# Mutating a minibinder against a LarC family nickel insertion protein

The target is a LarC family nickel insertion protein from Nitrolancea hollandica.

Target sequence: MDVYLTPIIMKRGRPATKVSVICESPLRREIEHVLMRHSTTLGLRTMPLDRTKAGRRIEEVVTRWGDVRVKLKIWRGRVLEAVPEYADCLAIQRETGIPIRLIYGEVVRIAEAYVGRRMEGDE

Starting binder: GERVLRLYFRVGGRDFTVVAPESLLTNESGLVELLLYIALALPVPSDEWVAIEVELSPEAFEELLERAREEWRRRVRRGGRRRRRRRR

In silico complex, binder last:
Amino acid sequence: MDVYLTPIIMKRGRPATKVSVICESPLRREIEHVLMRHSTTLGLRTMPLDRTKAGRRIEEVVTRWGDVRVKLKIWRGRVLEAVPEYADCLAIQRETGIPIRLIYGEVVRIAEAYVGRRMEGDE
Amino acid sequence: GERVLRLYFRVGGRDFTVVAPESLLTNESGLVELLLYIALALPVPSDEWVAIEVELSPEAFEELLERAREEWRRRVRRGGRRRRRRRR
């Protein structure tokens, strides 16, 4: 499941947030209920989706503030990107007070050693 | 501008991705946590996928975040109390 919180500009220059959820179809009704029940909007858009899956692998990155898991996105036997684990980053922020963007930036910098490496996904 | 961060959650052996501006990630919204809680209830993977989207004014979005946090907290507390076999 993917969640996107995207700042957008509506007509007449009004700011807004687009909430997008990509999920398996059986979850549709409950997620629609959450978005409708917890907002003042009158309607949602729901669209069928085709997806192509990349491989993945979990690795651990050691930072000066603690360990952070990273998800490696694997395509054609090579690492394309490393995505940090949110709860690990948030735990460090809570303990240290360091802004999450600095924790994220440090994790991504360290994890760049994986990008371009040959690797097979766990799936 | 504000940086957009791409992060994942790993819960119950499943991965979920969040993409959001950093300010929305630093506030611990409860919305992501609630959506994760719902997704963990899915017992069998499905090949059918949907995209669900809505556009919210700043006020409506803040209401969504606040109410989602309340609902997530209620679901977690009730689950925990049930396991302890005592509820008051």

All structures and effects on binding described here are computed predictions rather than measurements.

Design 1. With Leu5→Asp + Leu31→Val, predicted binding is far weaker than for the starting binder. Binder Leu5 originally rests against target Tyr104, while binder Leu31 only grazes the target. The variant cannot be placed reliably, but a charged aspartate is plausibly a poor substitute for leucine beside an aromatic ring.

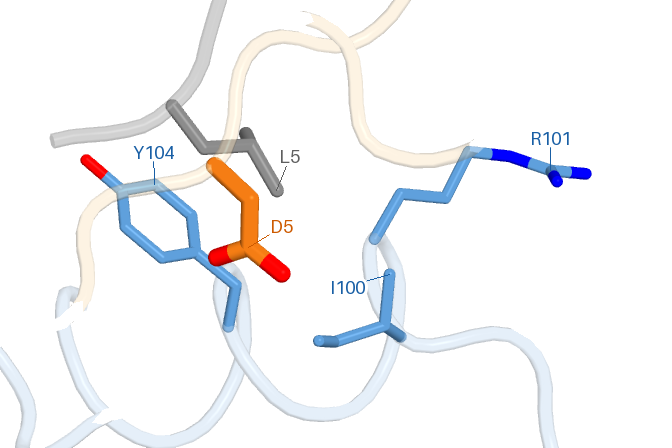
Leu5→Asp laid onto the earlier pose near target Ile100, Arg101 and Tyr104, with the old side chain gray, the new one orange and target residues blue. Dashes in these pictures mark polar contacts in a single prediction; a bond that most other predictions lack is treated as absent in the text.

Design 2. Glu22→Leu + Ser46→Lys is expected to hurt badly, leaving no dependable complex. In the starting binder, Glu22 forms a salt bridge with target Arg101, and loop residue Ser46 nestles against target Glu24 and Pro26. Leucine cannot keep that bridge and lysine may crowd the loop, so either could be responsible.

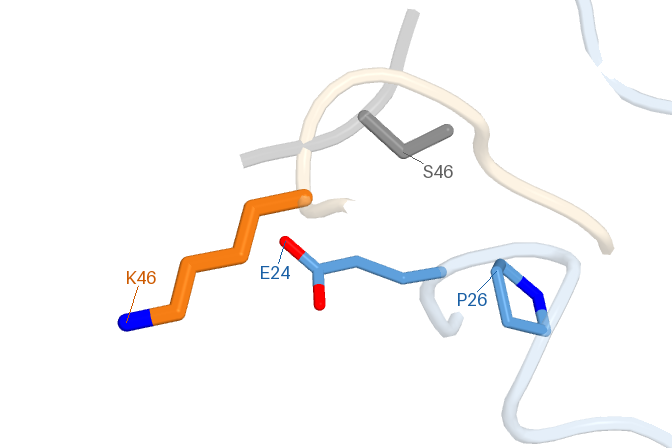
Ser46→Lys beside target Glu24 and Pro26.

Design 3. Glu55→Asp + Ala60→Ser makes predicted binding much weaker and the binder's placement uncertain. From the binder's third strand, Glu55 lies against target Ile8, Met10 and Lys18 and pairs with target Arg45. Aspartate keeps the charge but may lack the reach. Binder Ala60 only brushes target His38 and Thr40.

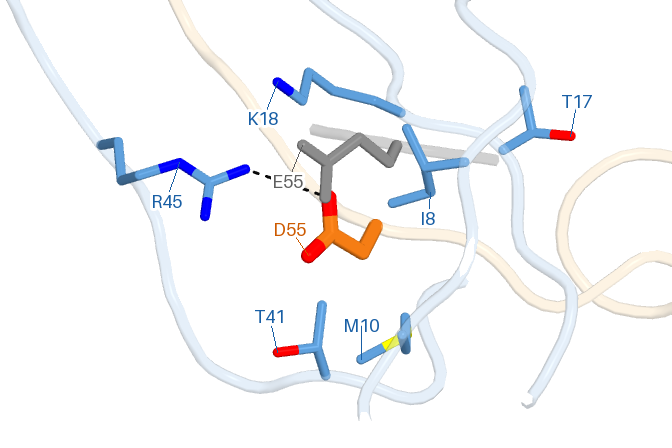
Glu55→Asp among target Ile8, Met10, Lys18 and Arg45.

Design 4. Val44→Ala + Ala60→Ser is expected to help, and this design becomes the running best. Binder position 44 skims target Glu24 both before and after. In the binder's third helix, Ser60 gains hydrogen bonds to the backbone and side chain of target Thr40. Elsewhere, binder Asp15 gains a backbone hydrogen bond with target Met1, while the first strand loses some contacts. The new hydroxyl is a plausible source of the gain, although neither mutation is tested alone. Its acceptance here also casts suspicion on Glu55→Asp in design 3.

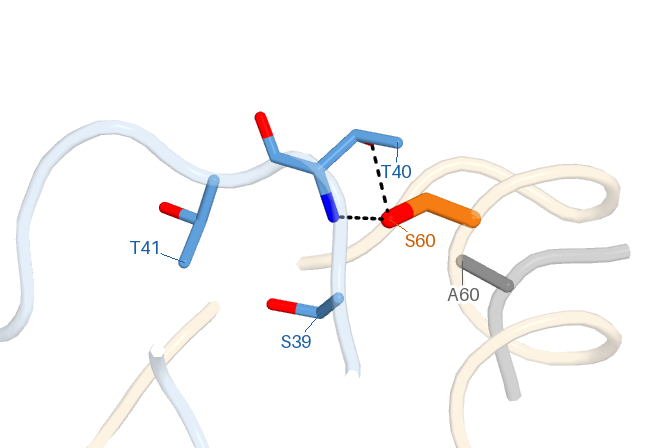
Ala60→Ser next to target Ser39, Thr40 and Thr41.

Design 5. Predicted binding falls far below the running best with Asp15→Thr + Trp49→Arg, and no reliable arrangement emerges. Threonine cannot retain the salt bridges from binder Asp15 to target Arg56 and Lys71. Binder Trp49 covers target Met1, Ile22, Cys23, Glu24 and Arg51, a broad patch that a flexible, charged arginine probably fills poorly.

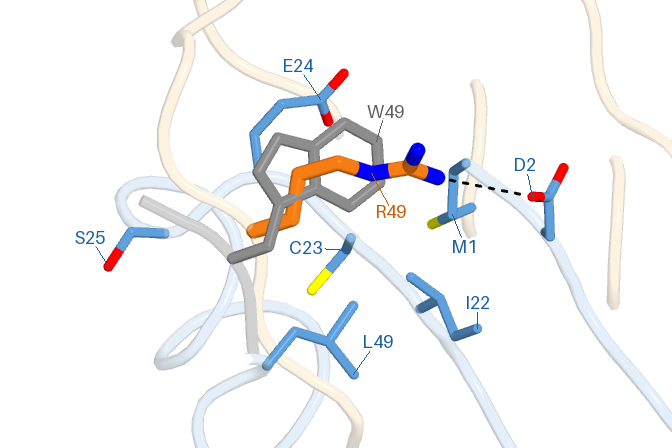
Trp49→Arg with target Met1, Ile22, Cys23 and Glu24.

Design 6. Glu53→Gln + Ser57→Ala is expected to hurt severely. Binder Glu53 lies against target Ser20 and Met47 and forms a salt bridge with target Arg45, whereas binder Ser57 hardly reaches target Pro15. The new contacts are uncertain, but because glutamine roughly preserves shape, the missing charge is a reasonable suspect.

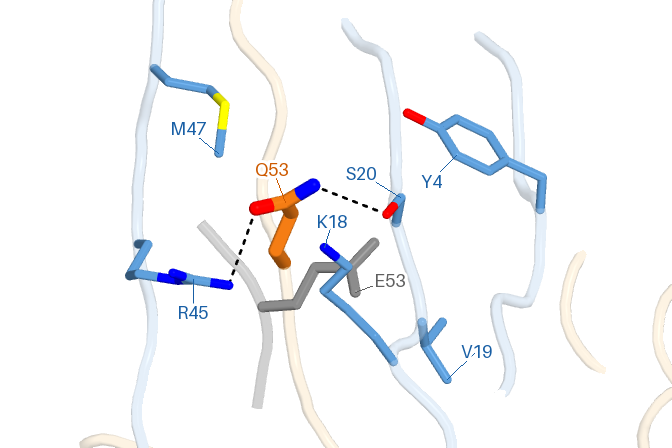
Glu53→Gln near target Ser20, Arg45 and Met47.

Design 7. For Phe9→Pro + Ala51→Ser, predicted binding is far weaker, with no trustworthy bound structure. Binder Phe9 has only marginal contact with the target, but proline could disrupt its strand. Binder Ala51 pairs its backbone with target Met47 and touches target Leu49, a nonpolar neighbour that may suit serine less well.

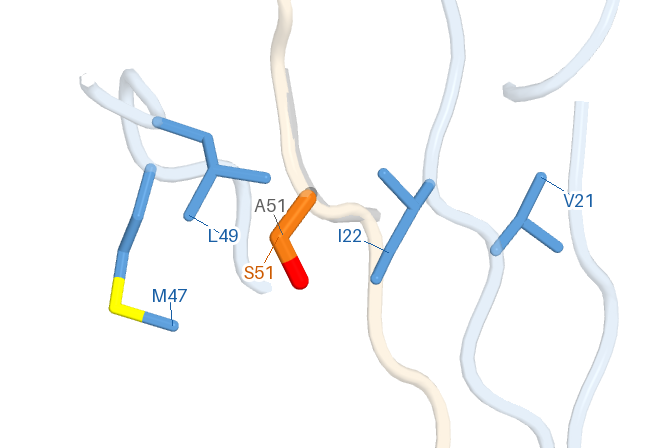
Ala51→Ser beside target Val21, Ile22, Met47 and Leu49.

Design 8. Val50→Ala + Leu64→Asn greatly weakens predicted binding and leaves the complex unresolved. Binder Val50 sits among target Ser25, Arg28 and Thr46, and binder Leu64 leans on target Leu35 and His38. Shrinking one side chain and making the other polar probably sacrifices close packing.

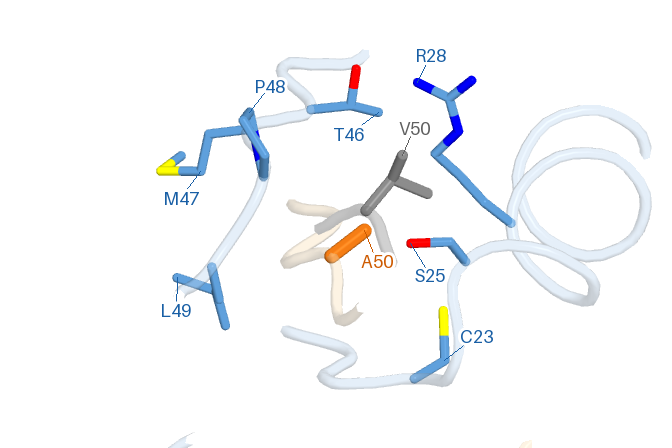
Val50→Ala among target Cys23, Ser25, Arg28 and Thr46.

Design 9. Leu34→Tyr + Leu64→Tyr is expected to hurt considerably. These helical leucines of the binder meet one target helix, the first at Val34 and the second at Leu35 and His38. Tyrosines may be too bulky or polar for that seam, though the variant yields no clear structure to confirm it.

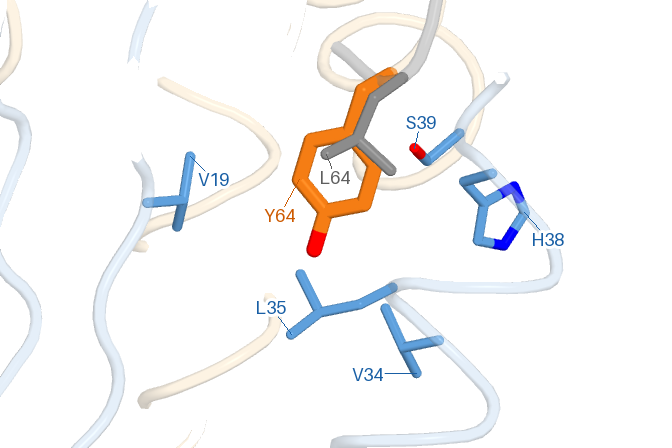
Leu64→Tyr against target Val34, Leu35 and His38.

Design 10. With Leu35→Arg + Arg88→Leu, predicted binding is much weaker and the binder finds no convincing position. Its Leu35 normally fits against target Val3 and Ile31, while its terminal Arg88 has no lasting partner. Pushing a charge into that hydrophobic patch is the likelier problem.

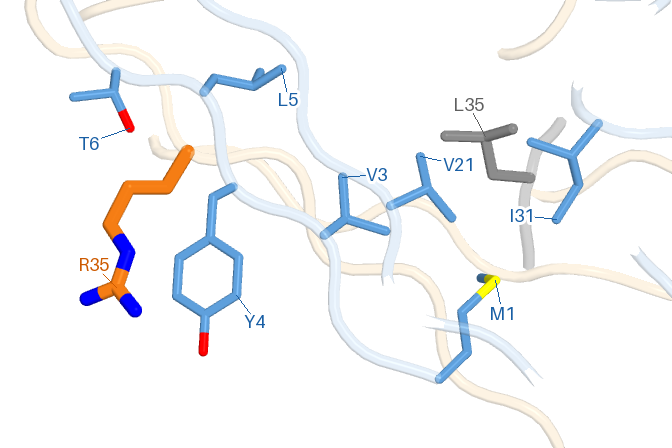
Leu35→Arg laid onto the earlier pose, near target Met1, Val3 and Ile31.

Design 11. Ser46→Gln + Val54→Ile brings a large drop in predicted binding. Binder Ser46 adjoins target Glu24 and Pro26, and binder Val54 fits against target Thr41 and Leu44 while pairing its backbone with target Val19. Both replacements are larger, so crowding is possible, but the variant's placement is too uncertain to say where.

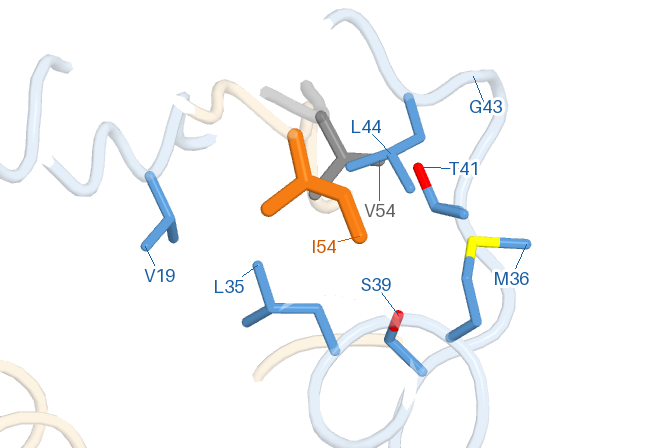
Val54→Ile among target Val19, Thr41 and Leu44.

Design 12. With Pro58→Glu + Glu63→Leu, predicted binding is stronger, and both mutations join those of design 4 in the running best. Both lie in the binder's third helix. Its Pro58 rests on target Pro15, whereas the glutamate only brushes target Pro15 and Ala16. Binder position 63 grazes target His38 and Thr40 either way. Elsewhere, binder Arg10 is no longer close to the like-charged target Arg56, and binder Ile52 loses contact with target Thr46. These contacts do not clearly explain the gain.

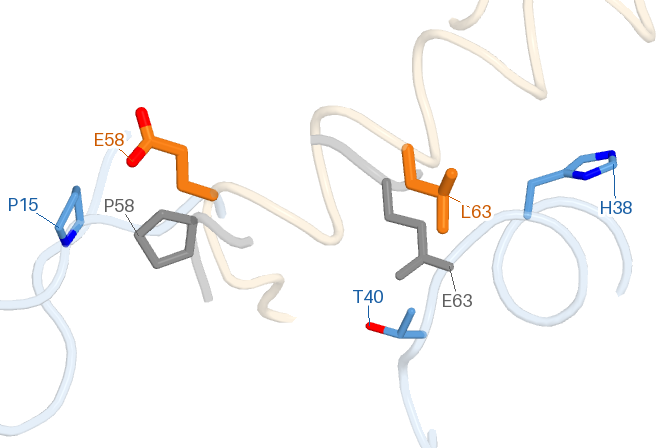
Pro58→Glu + Glu63→Leu near target Pro15, His38 and Thr40.

Design 13. Ser46→Asp + Glu48→Asp is expected to hurt relative to the new running best. Binder position 48 keeps its backbone hydrogen bond with target Ser25. Binder Asp46 gains salt bridges to target Arg51 and Lys53 but leaves target Glu24 and Pro26, as does binder Leu42. The new charge pairs apparently fail to repay the loop's lost fit.

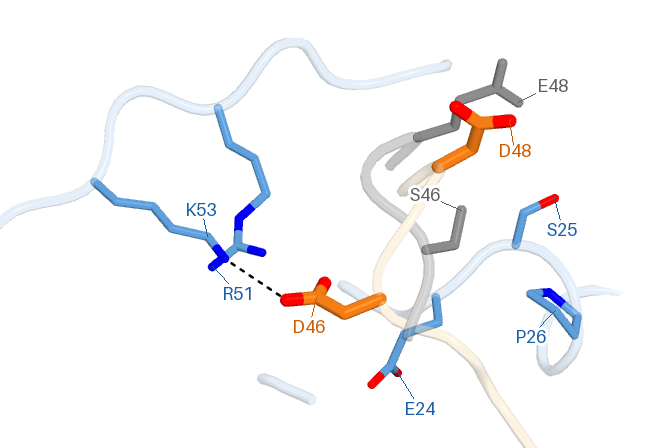
Ser46→Asp + Glu48→Asp with target Glu24, Ser25, Pro26, Arg51 and Lys53.

Design 14. Ile52→Ala + Glu55→Arg leaves predicted binding far weaker, without a credible complex. Alanine cannot fill the space that binder Ile52 occupies among target Arg28, Ile31, Glu32 and Leu44. Arginine at binder position 55 would turn an attraction to target Arg45 into repulsion. Together with design 3, this suggests that the glutamate's charge and length both matter.

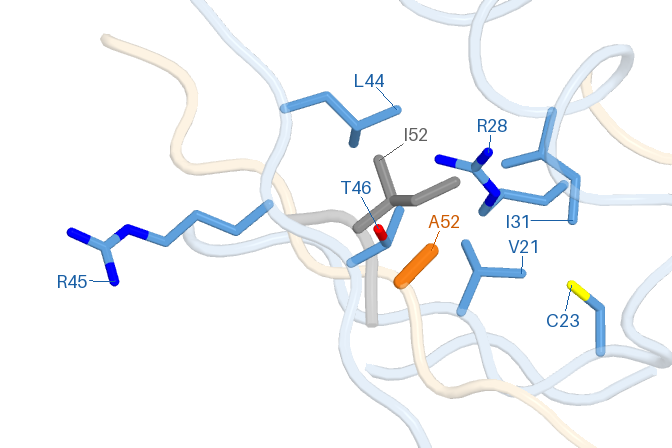
Ile52→Ala among target Val21, Arg28, Ile31 and Leu44.

Design 15. For Phe16→Ala + Leu42→Ser, predicted binding is weaker. Binder Phe16 lies on target Met1, which alanine scarcely reaches. Binder Leu42 spans target Glu24, Pro26 and Leu27, of which serine retains only the last. Binder Trp49 also loses touch with target Met1, so trimming these hydrophobic side chains seems to loosen neighbouring contacts too.

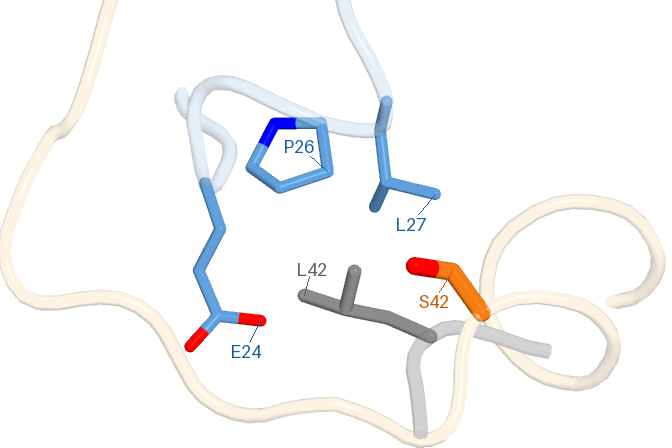
Leu42→Ser beside target Glu24, Pro26 and Leu27.

Design 16. Tyr8→Val + Trp49→Arg is expected to hurt greatly. Binder position 8 has no persistent target contact with either side chain. At binder position 49, arginine keeps only target Ile22 from the tryptophan's broad footprint and loses the backbone hydrogen bond with target Leu49. As in design 5, losing the large ring is the probable cause.

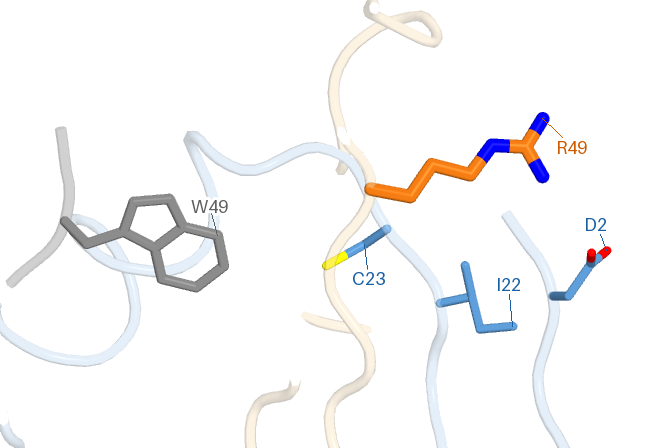
Trp49→Arg near target Asp2, Ile22 and Cys23, with the old binder laid onto the new pose.

Design 17. Leu7→Gln + Glu22→Trp leaves predicted binding about the same, and the running best is kept. Although both binder positions touch the target in the starting complex, neither does so consistently in the running best or this variant, which may explain the tolerance. Binder Leu24 loses contact with target Leu5 at no evident cost.

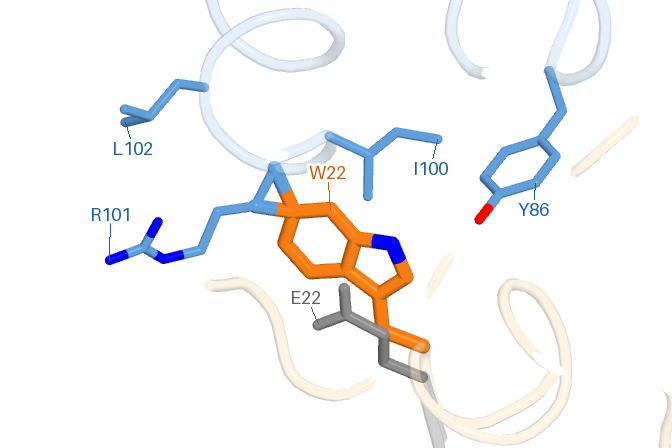
Glu22→Trp with target Tyr86, Ile100, Arg101 and Leu102.

Design 18. Thr17→Pro + Arg88→Gln sharply weakens predicted binding. In the binder's second strand, Thr17 makes backbone hydrogen bonds with target Met1 and Val3 and also bonds to target Asp2. Proline, which lacks the backbone amide hydrogen, keeps none of these. Binder position 88 stays out of contact, so broken strand pairing is the likely explanation.

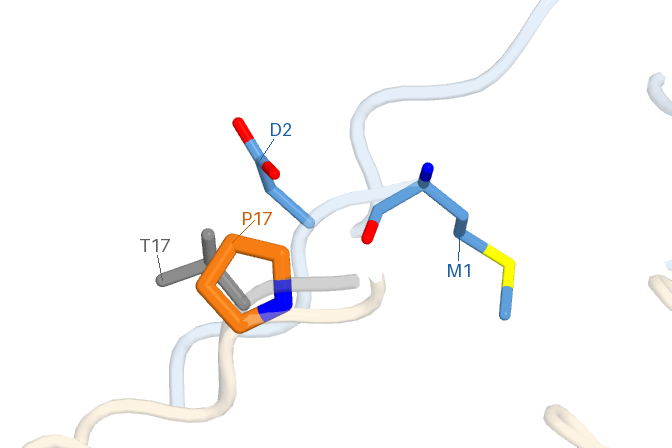
Thr17→Pro near target Met1 and Asp2, with the old binder laid onto the new pose.

Design 19. Leu56→Tyr + Arg88→Asp is expected to hurt substantially. Binder Tyr56 keeps the backbone bond with target Thr17, trades contact with target Ser39 for Val19 and Thr41, and hydrogen-bonds to the backbone of target Leu35. However, binder Leu34 loses target Val34, and binder Leu42 loses target Glu24 and Pro26. With binder position 88 still unengaged, the larger ring may be gaining local contacts at the expense of the wider fit.

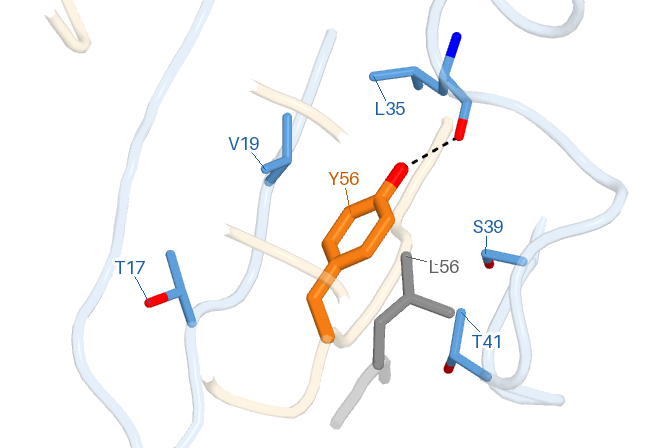
Leu56→Tyr among target Thr17, Val19, Leu35, Ser39 and Thr41.

The best overall is design 12, which carries Val44→Ala + Pro58→Glu + Ala60→Ser + Glu63→Leu. Its predicted binding is far stronger than the starting binder's, and its interface is modelled with confidence.

Final binder: GERVLRLYFRVGGRDFTVVAPESLLTNESGLVELLLYIALALPAPSDEWVAIEVELSEESFELLLERAREEWRRRVRRGGRRRRRRRR

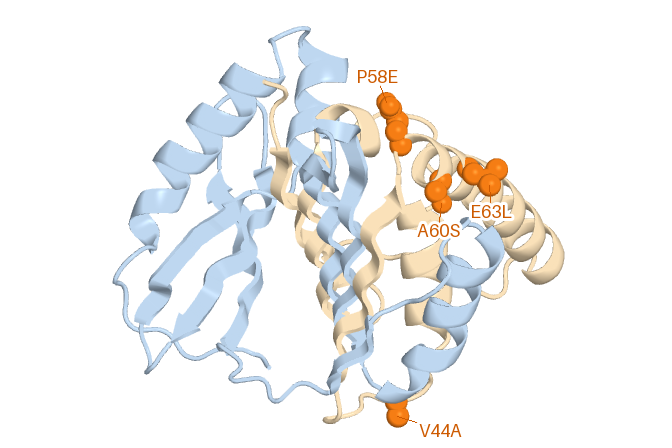
The whole final complex, with the target pale blue, the binder pale orange and side chains that differ from the start as orange spheres.

The predictions favor a binder that pairs backbones with the target's strands: binder residues 15 to 19 along target Met1 to Leu5, and binder residues 48 to 56 along target Thr17 to Ser25 and Arg45 to Leu49. On the binder's third strand, they favor a broad aromatic at 49, branched hydrophobic residues at 50, 52, 54 and 56, and glutamates at 53 and 55 facing target Arg45. Around these strands, the preferred binder keeps Phe16 and leucines at 34, 35, 42 and 64 for packing, a small serine at 46, and a hydroxyl at 60 for target Thr40.

The predictions argue against proline in the strands, charge in hydrophobic patches, and shrinking or enlarging side chains that already fit, even when a new salt bridge or hydrogen bond results. Because the mutations come in pairs, each preference for a single position remains an inference.